The starting design is a 112-residue nanobody modelled against an antibiotic biosynthesis monooxygenase from Bacteroidota. Numbering is sequential along each chain, with no antibody scheme.

Target: MKKLTIVAKLKAQKGKESETRKALEALIPITLKEEGCLEYRLHVNTDNEGEFMFYENWTSHDLWQKHMNNTHLQDFVAKMDQFVDGDIDLSTWFEG

Starting design: EVQLVESGGGLVQAGGSLRLSCVASGITFSKTRMAWYRQPPGNERDWVATIWNGLAFAADSVKGRFTVSRDNAKNTLYLQMNSLEPEDTATYYCWDSKNKIWGQGTLVTVSS

Predicted structure:
């Protein structure tokens, strides 16, 4: 199985920047304990504090899919329309 | 103009199945995060399921029984509902996160 890199970018709704950041930060400690999680880092855009990016590395695509089905992710997905603006730009990568 | 039209609701006995459809127009369907919500009589609208970039998510109360999917060629979002319970009785709405638009809803009634 190939190591999988995830880049997920999103924007908070106007006025929801702090709420969005807190929701994203809450995912970090739980996700780092999951099987296959090698790296799970939140970034904030240097020009816009309401734009966020997760940089993630996983041992396999299957374990990343398991992560996406875990309770903490489901809880986030259930609420994200309340504070995230528009779609999340999620892409997957292998090392070249 | 962006529009979402739900269909497939109706009366079904407990243990039965229904397949809901949401036909979208005026959007680039394959890139849009789409969701199903439901509003039980006299209650607030609750999240049911989301399809996001090829991934499907469902609320714990329906996990294993309901499956969200989409057909990009038909601009259609589906909710397959199996093992229906009276507690699943609600008006079901589809939701487009990009345009922030709700459909008009389709009523599902599950009788015992």
């Amino acid at each position: 199985m190939k190591k999988l890199t995830i880049v997920a970018k999103l924007k908070a709704q106007k006025g929801k920047e702090s709420e969005t950041r807190k929701a994203l930060e809450a995912l970090i400690p739980i996700t780092l304990k999951e099987e296959g999680c090698l790296e799970y880092r939140l970034h904030v855009n240097t020009d816009n504090e309401g734009e966020f990016m997760f940089y993630e590395n996983w041992t396999s695509h299957d374990l990343w899919q398991k992560h996406m089905n875990n309770t903490h992710l489901q809880d986030f997905v259930a609420k994200m329309d309340q504070f995230v603006d528009g779609d999340i730009d999620l892409s997957t990568w292998f090392e070249g | 103009e962006v529009q979402l039209v739900e269909s497939g609701g109706g009366l079904v006995q407990a243990g039965g199945s229904l397949r809901l459809s949401c036909v979208a127009s005026g959007i680039t369907f394959s890139k849009t995060r789409m969701a199903w919500y439901r509003q039980p009589p006299g209650n607030e609208r609750d999240w049911v399921a989301t399809i996001w970039n090829g991934l499907a998510f469902a609320a714990d109360s329906v996990k294993g029984r309901f499956t969200v999917s989409r057909d990009n060629a038909k601009n259609t979002l589906y909710l397959q509902m199996n093992s229906l319970e009276p507690e699943d009785t609600a008006t079901y709405y589809c939701w487009d996160s990009k345009n922030k638009i709700w459909g008009q809803g389709t009523l599902v009634t599950v009788s015992s």

The binder's CDR2 residues T50, W52, L55 and F57, with framework W47, cover a hydrophobic target surface made of helical W64, M68, V77 and A78, loop I88 and strand L90. Alongside, binder R33, Y37 and W95 bond to target D81, while binder S97 and K100 reach target loop residues D87 and D85.

All structures are computed, and each binding change reflects a prediction model's rating of the interface rather than a measurement.

## Trial 1: positions 55 and 98

Swaps L55->I and K98->R; predicted affinity is up. In CDR2, I55 keeps leucine's contact with target M68 but loses W64. In CDR3, R98 only grazes the target's acidic loop, as lysine did. Elsewhere, binder W52 gains packing on target V77, and binder K100 on target D85. Neither swap can be credited alone, and both enter the running best design, the incumbent.

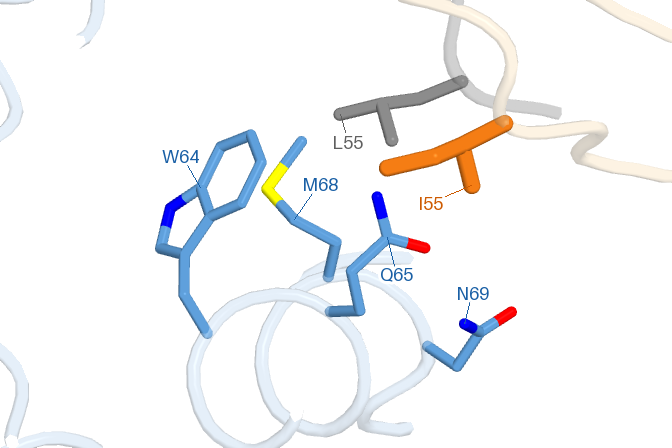
L55->I near target W64, Q65, M68 and N69, with the old side chain gray, the new one orange and target residues blue. These views use one predicted model apiece and draw its polar contacts as dashes; the text follows the consensus of the predictions, so the two can differ.

## Trial 2: position 53

With N53->Y applied, binding is predicted to be reduced. This CDR2 asparagine hardly reaches the target, whereas tyrosine rests on target L90 and hydrogen-bonds to its backbone. Binder T50 loses target V77, however, which may outweigh the gain. The incumbent stays.

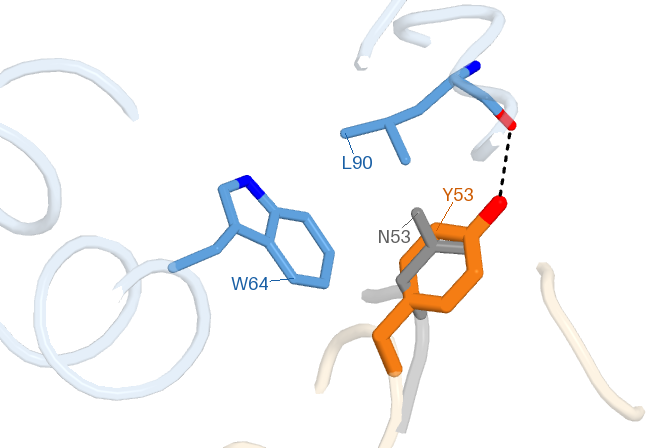
N53->Y beside target W64 and L90.

## Trial 3: positions 52, 55 and 95

Checked in silico, W52->F, I55->V and W95->K look like a large downgrade. No reliable pose emerges, so the new contacts are unknown. Binder W52 normally spans target M68, V77, I88 and L90, and shrinking it along with I55 could hollow out the hydrophobic interface. Losing the CDR3 tryptophan near target D81 may also matter. All three are dropped.

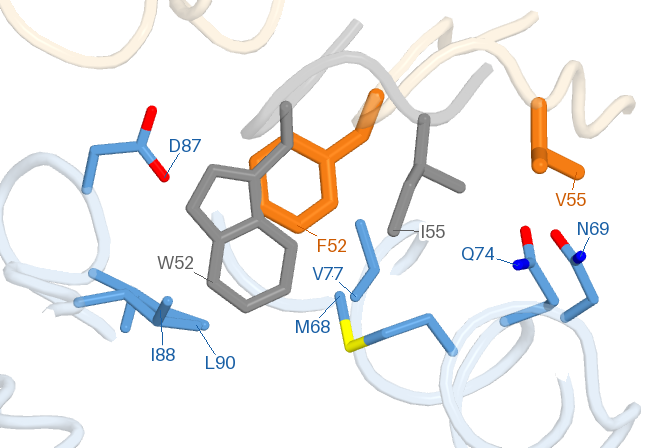
W52->F and I55->V with target residues including M68, V77, I88 and L90.

## Trial 4: position 55

Swap I55->F; predicted affinity is up. Isoleucine touches only target M68, while phenylalanine lies across W64, Q65 and M68, and binder Y37 adds packing against target D81. The broad ring probably covers this helix face better. F55 joins the incumbent.

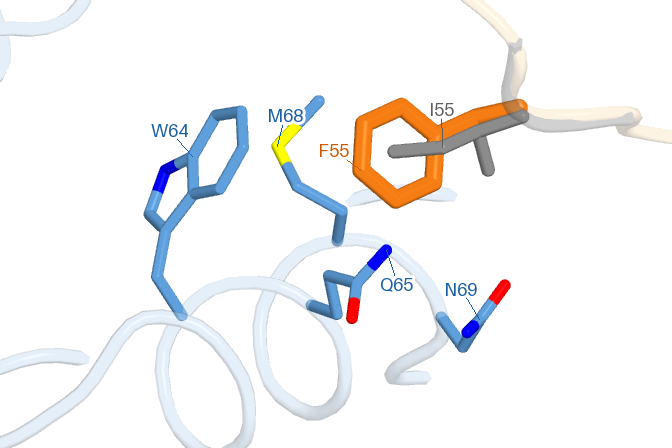
I55->F against target W64, Q65, M68 and N69.

## Trial 5: position 97

With S97->A applied, binding is expected to be maintained. Serine now only brushes target G86 and D87, as does alanine, suggesting that this CDR3 hydroxyl contributes little. Binder W52 picks up target M80 without clear benefit. S97 stays.

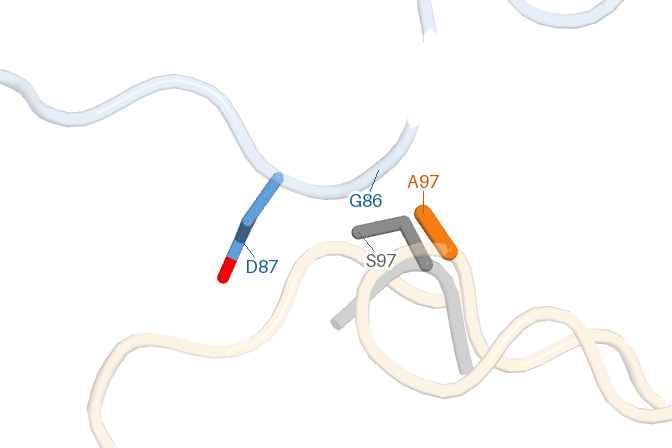
S97->A beside target G86 and D87.

## Trial 6: positions 57 and 97

In silico, F57->L with S97->T looks like a major downgrade, with no dependable placement of the binder. Leucine may cover target V77 less well than the ring does, or branched threonine may crowd target G86 and D87. The effects cannot be separated, and neither swap is kept.

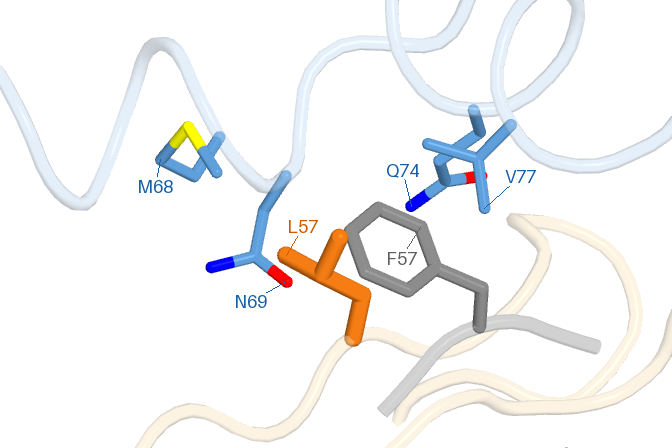
F57->L near target M68, N69, Q74 and V77.

## Trial 7: position 33

Swap R33->Y; predicted affinity is sharply down, and the binding geometry becomes uncertain. In the incumbent, this CDR1 arginine lies against target M80, forms a salt bridge with D81 and hydrogen-bonds to the G86 backbone. Tyrosine lacks the charge and flexible reach that this network probably needs. R33 stays.

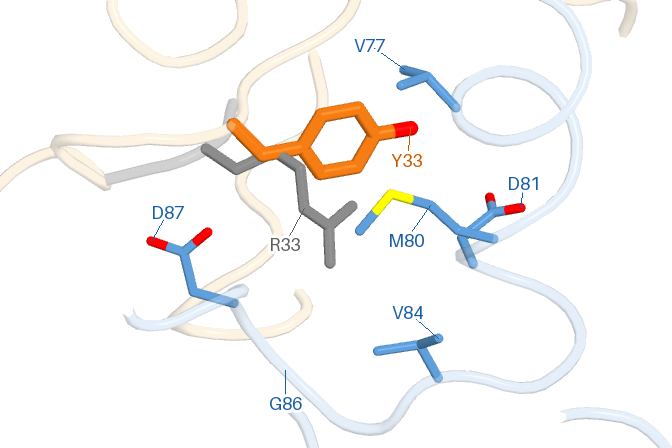
R33->Y among target V77, M80, D81, V84, G86 and D87.

## Trial 8: position 100

With K100->R applied, modelled binding holds level. Both CDR3 side chains form a salt bridge with target D85. Arginine adds packing there, and binder W95 does so at target D81, but the shared charge seems to matter more. The incumbent is unchanged.

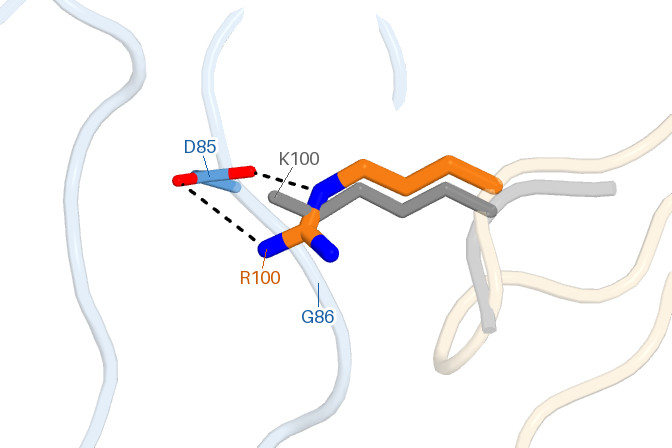
K100->R beside target D85 and G86.

## Trial 9: positions 55, 57 and 58

Checked computationally, F55->W, F57->M and A58->Q look like a severe downgrade, yielding no trustworthy complex. In the incumbent, F55 covers target W64, Q65 and M68, binder F57 meets target V77, and the binder's A58 backbone bonds to target Q74. Excess bulk or the lost ring at 57 could be responsible. The set is discarded.

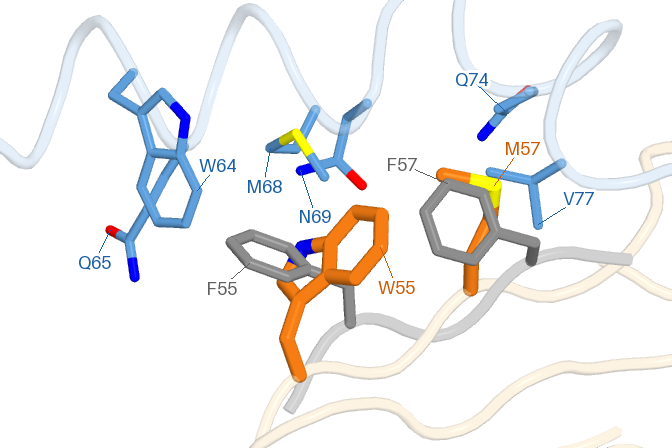
F55->W and F57->M with target W64, Q65, M68, N69, Q74 and V77.

## Trial 10: position 53

Swap N53->R; predicted affinity is flat. Like tyrosine, arginine reaches past asparagine's range to pack against target L90 and bond to its backbone. Again a contact with target V77 disappears, this time from binder W52, so gain and loss may cancel. The swap is not adopted here.

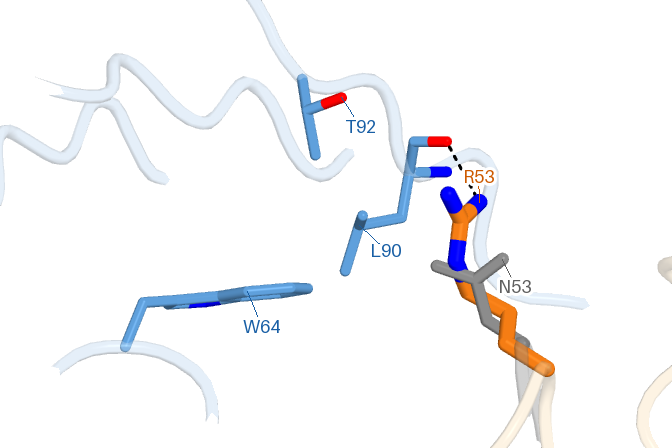
N53->R near target W64, L90 and T92.

## Trial 11: position 97

With S97->E applied, binding is predicted to be greatly reduced, and the binder finds no convincing placement. Serine sits at the edge of target G86 and D87, with D81 nearby. A longer, negative side chain plausibly brings repulsion and crowding. S97 stays.

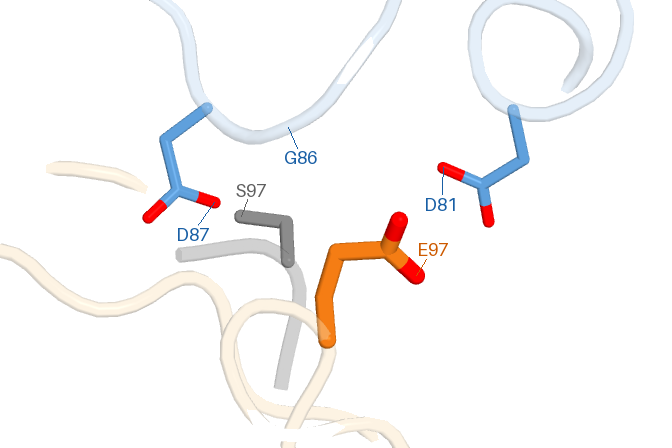
S97->E facing target D81, G86 and D87.

## Trial 12: position 50

Modelled, T50->N looks like a large downgrade and leaves the pose unresolved. Threonine offers a methyl group suited to its contact with target V77, and asparagine's polar amide is probably a poor substitute on this greasy surface. T50 stays.

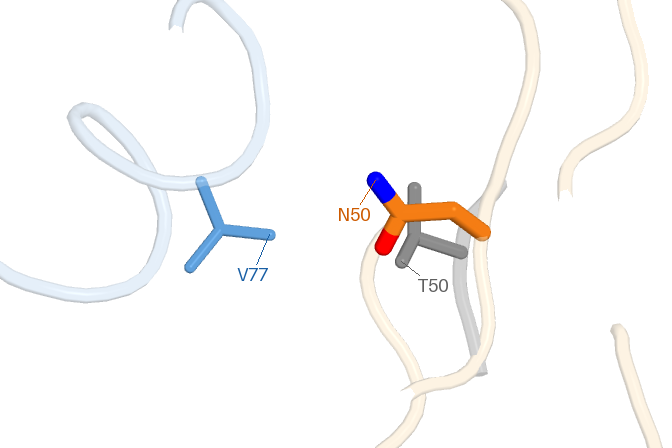
T50->N beside target V77.

## Trial 13: positions 53, 57 and 100

Swaps N53->R, F57->Y and K100->R; predicted affinity is up. Y57 retains the ring's contact with target V77, adds Q74 and hydrogen-bonds to the M68 backbone. Binder R53 again engages target L90, while binder R100 keeps the bridge to target D85 and touches G86.

Each arginine alone is neutral, which hints at the tyrosine hydroxyl, but Y57 is not tested alone and the swaps may cooperate. All three enter the incumbent.

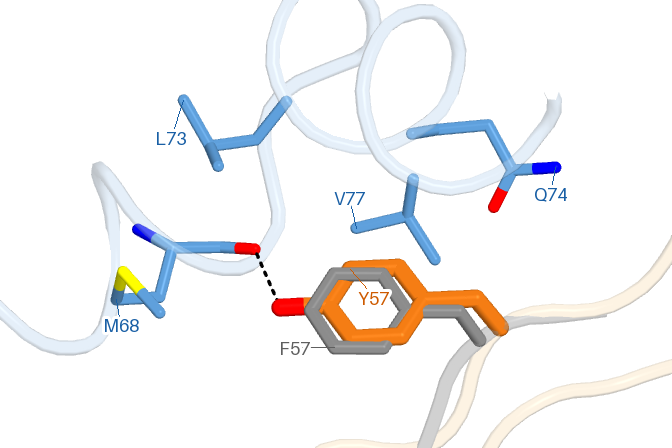
F57->Y among target M68, L73, Q74 and V77.

## Trial 14: position 54

With G54->E applied, binding is predicted to be enhanced. This CDR2 glycine has no lasting target contact, whereas glutamate hydrogen-bonds to target Q65, whose amide can donate to a carboxylate. That bond apparently outweighs binder R98's lost packing against target D87. E54 is carried forward.

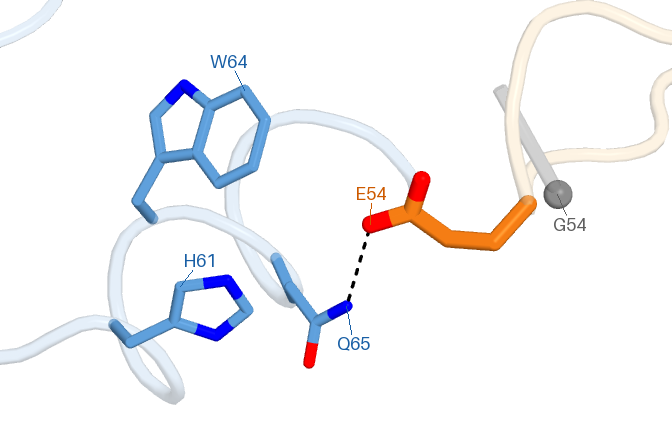
G54->E near target H61, W64 and Q65.

## Trial 15: position 57

Checked in silico, Y57->N looks like a steep downgrade, with no credible pose. Asparagine is likely too short and polar to cover target Q74 and V77 and reach the M68 backbone as tyrosine does. Y57 stays.

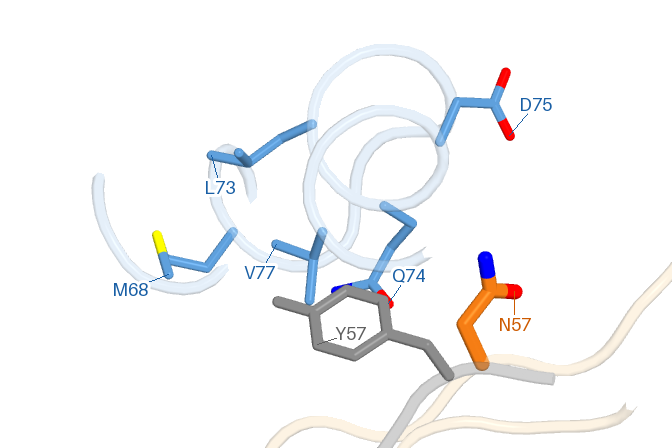
Y57->N with target M68, L73, Q74, D75 and V77.

## Trial 16: position 100

Swap R100->Y; predicted affinity is down. Tyrosine packs against and hydrogen-bonds to target D85 and G86, but the salt bridge is gone, as is binder W95's hydrogen bond to target D81. Neutral contacts seem not to replace the charge pair. R100 stays.

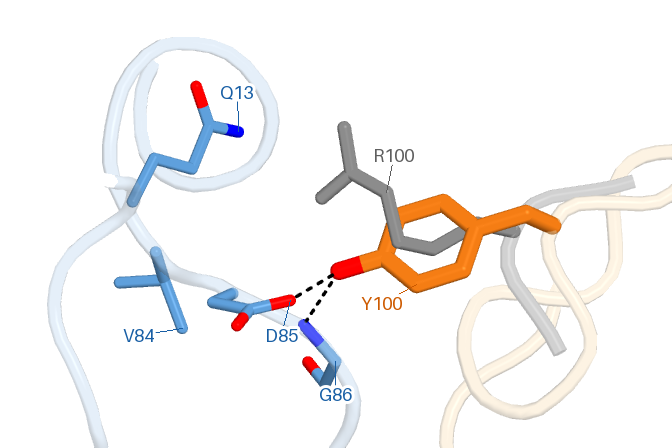
R100->Y near target Q13, V84, D85 and G86.

## Trial 17: position 97

With S97->A applied to the updated incumbent, computed binding is maintained. Serine skims target D81, G86 and D87, and alanine skims the latter two, so little appears to be at stake. The swap is set aside.

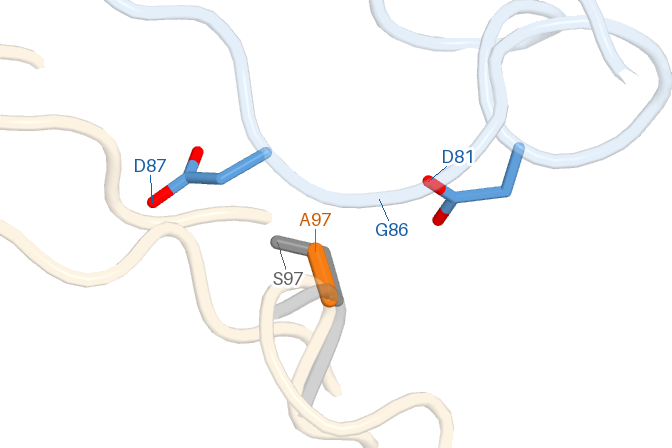
S97->A beside target D81, G86 and D87.

## Trial 18: position 58

In silico, A58->Y looks like a wash. Both residues hydrogen-bond to target Q74 through the CDR2 backbone, which likely explains why the added ring makes little difference. A58 stays.

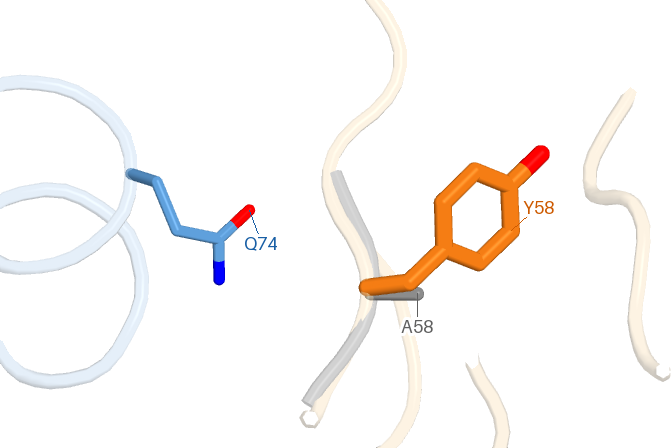
A58->Y beside target Q74.

## Trial 19: positions 58 and 97

Swaps A58->Y and S97->A; predicted affinity is flat. A97 settles against target D87, but binder Y58 and W95 lose their hydrogen bonds to target Q74 and D81, respectively. The contacts do not readily explain the level result. The incumbent stands.

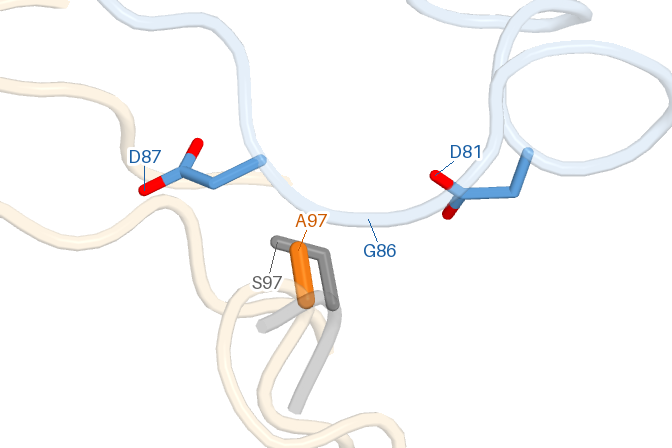
S97->A near target D81, G86 and D87.

## What the target wants

The best design is the incumbent from trial 14, predicted to bind far better than the start and modelled with a confident interface. It carries N53->R, G54->E, L55->F, F57->Y, K98->R and K100->R.

Final design: EVQLVESGGGLVQAGGSLRLSCVASGITFSKTRMAWYRQPPGNERDWVATIWREFAYAADSVKGRFTVSRDNAKNTLYLQMNSLEPEDTATYYCWDSRNRIWGQGTLVTVSS

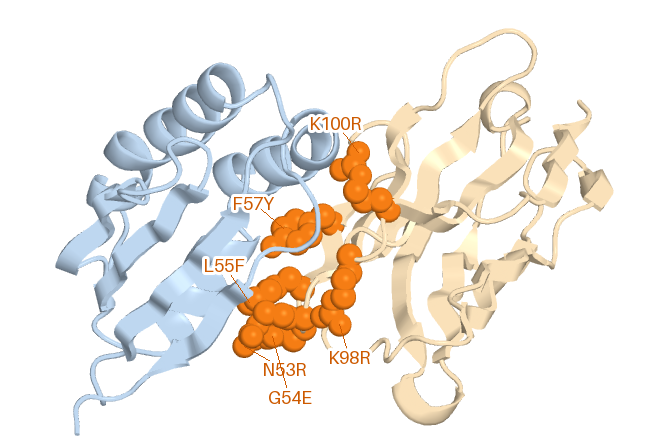
The final complex, with the target pale blue, the binder pale orange and side chains that differ from the start as orange spheres.

Over the target's hydrophobic surface, the predictions favor an aromatic CDR2: W52 at the center, F55 on target W64, Q65 and M68, and binder Y57 and T50 against target V77. At the rim, they favor binder E54 as a partner for target Q65.

Toward the target's acidic stretch, they favor positive charge: binder R33 for target D81 and D87, and lysine or arginine at binder position 100 for target D85. Binder R98 also bridges to target D87 in the final model, though its separate value is untested. Binder position 97 does well with small, neutral serine or alanine.

The predictions argue against glutamate at binder position 97, tyrosine at 33, 53 or 100, and asparagine at 50 or 57. Every variant that gives up the ring at 57 fares far worse.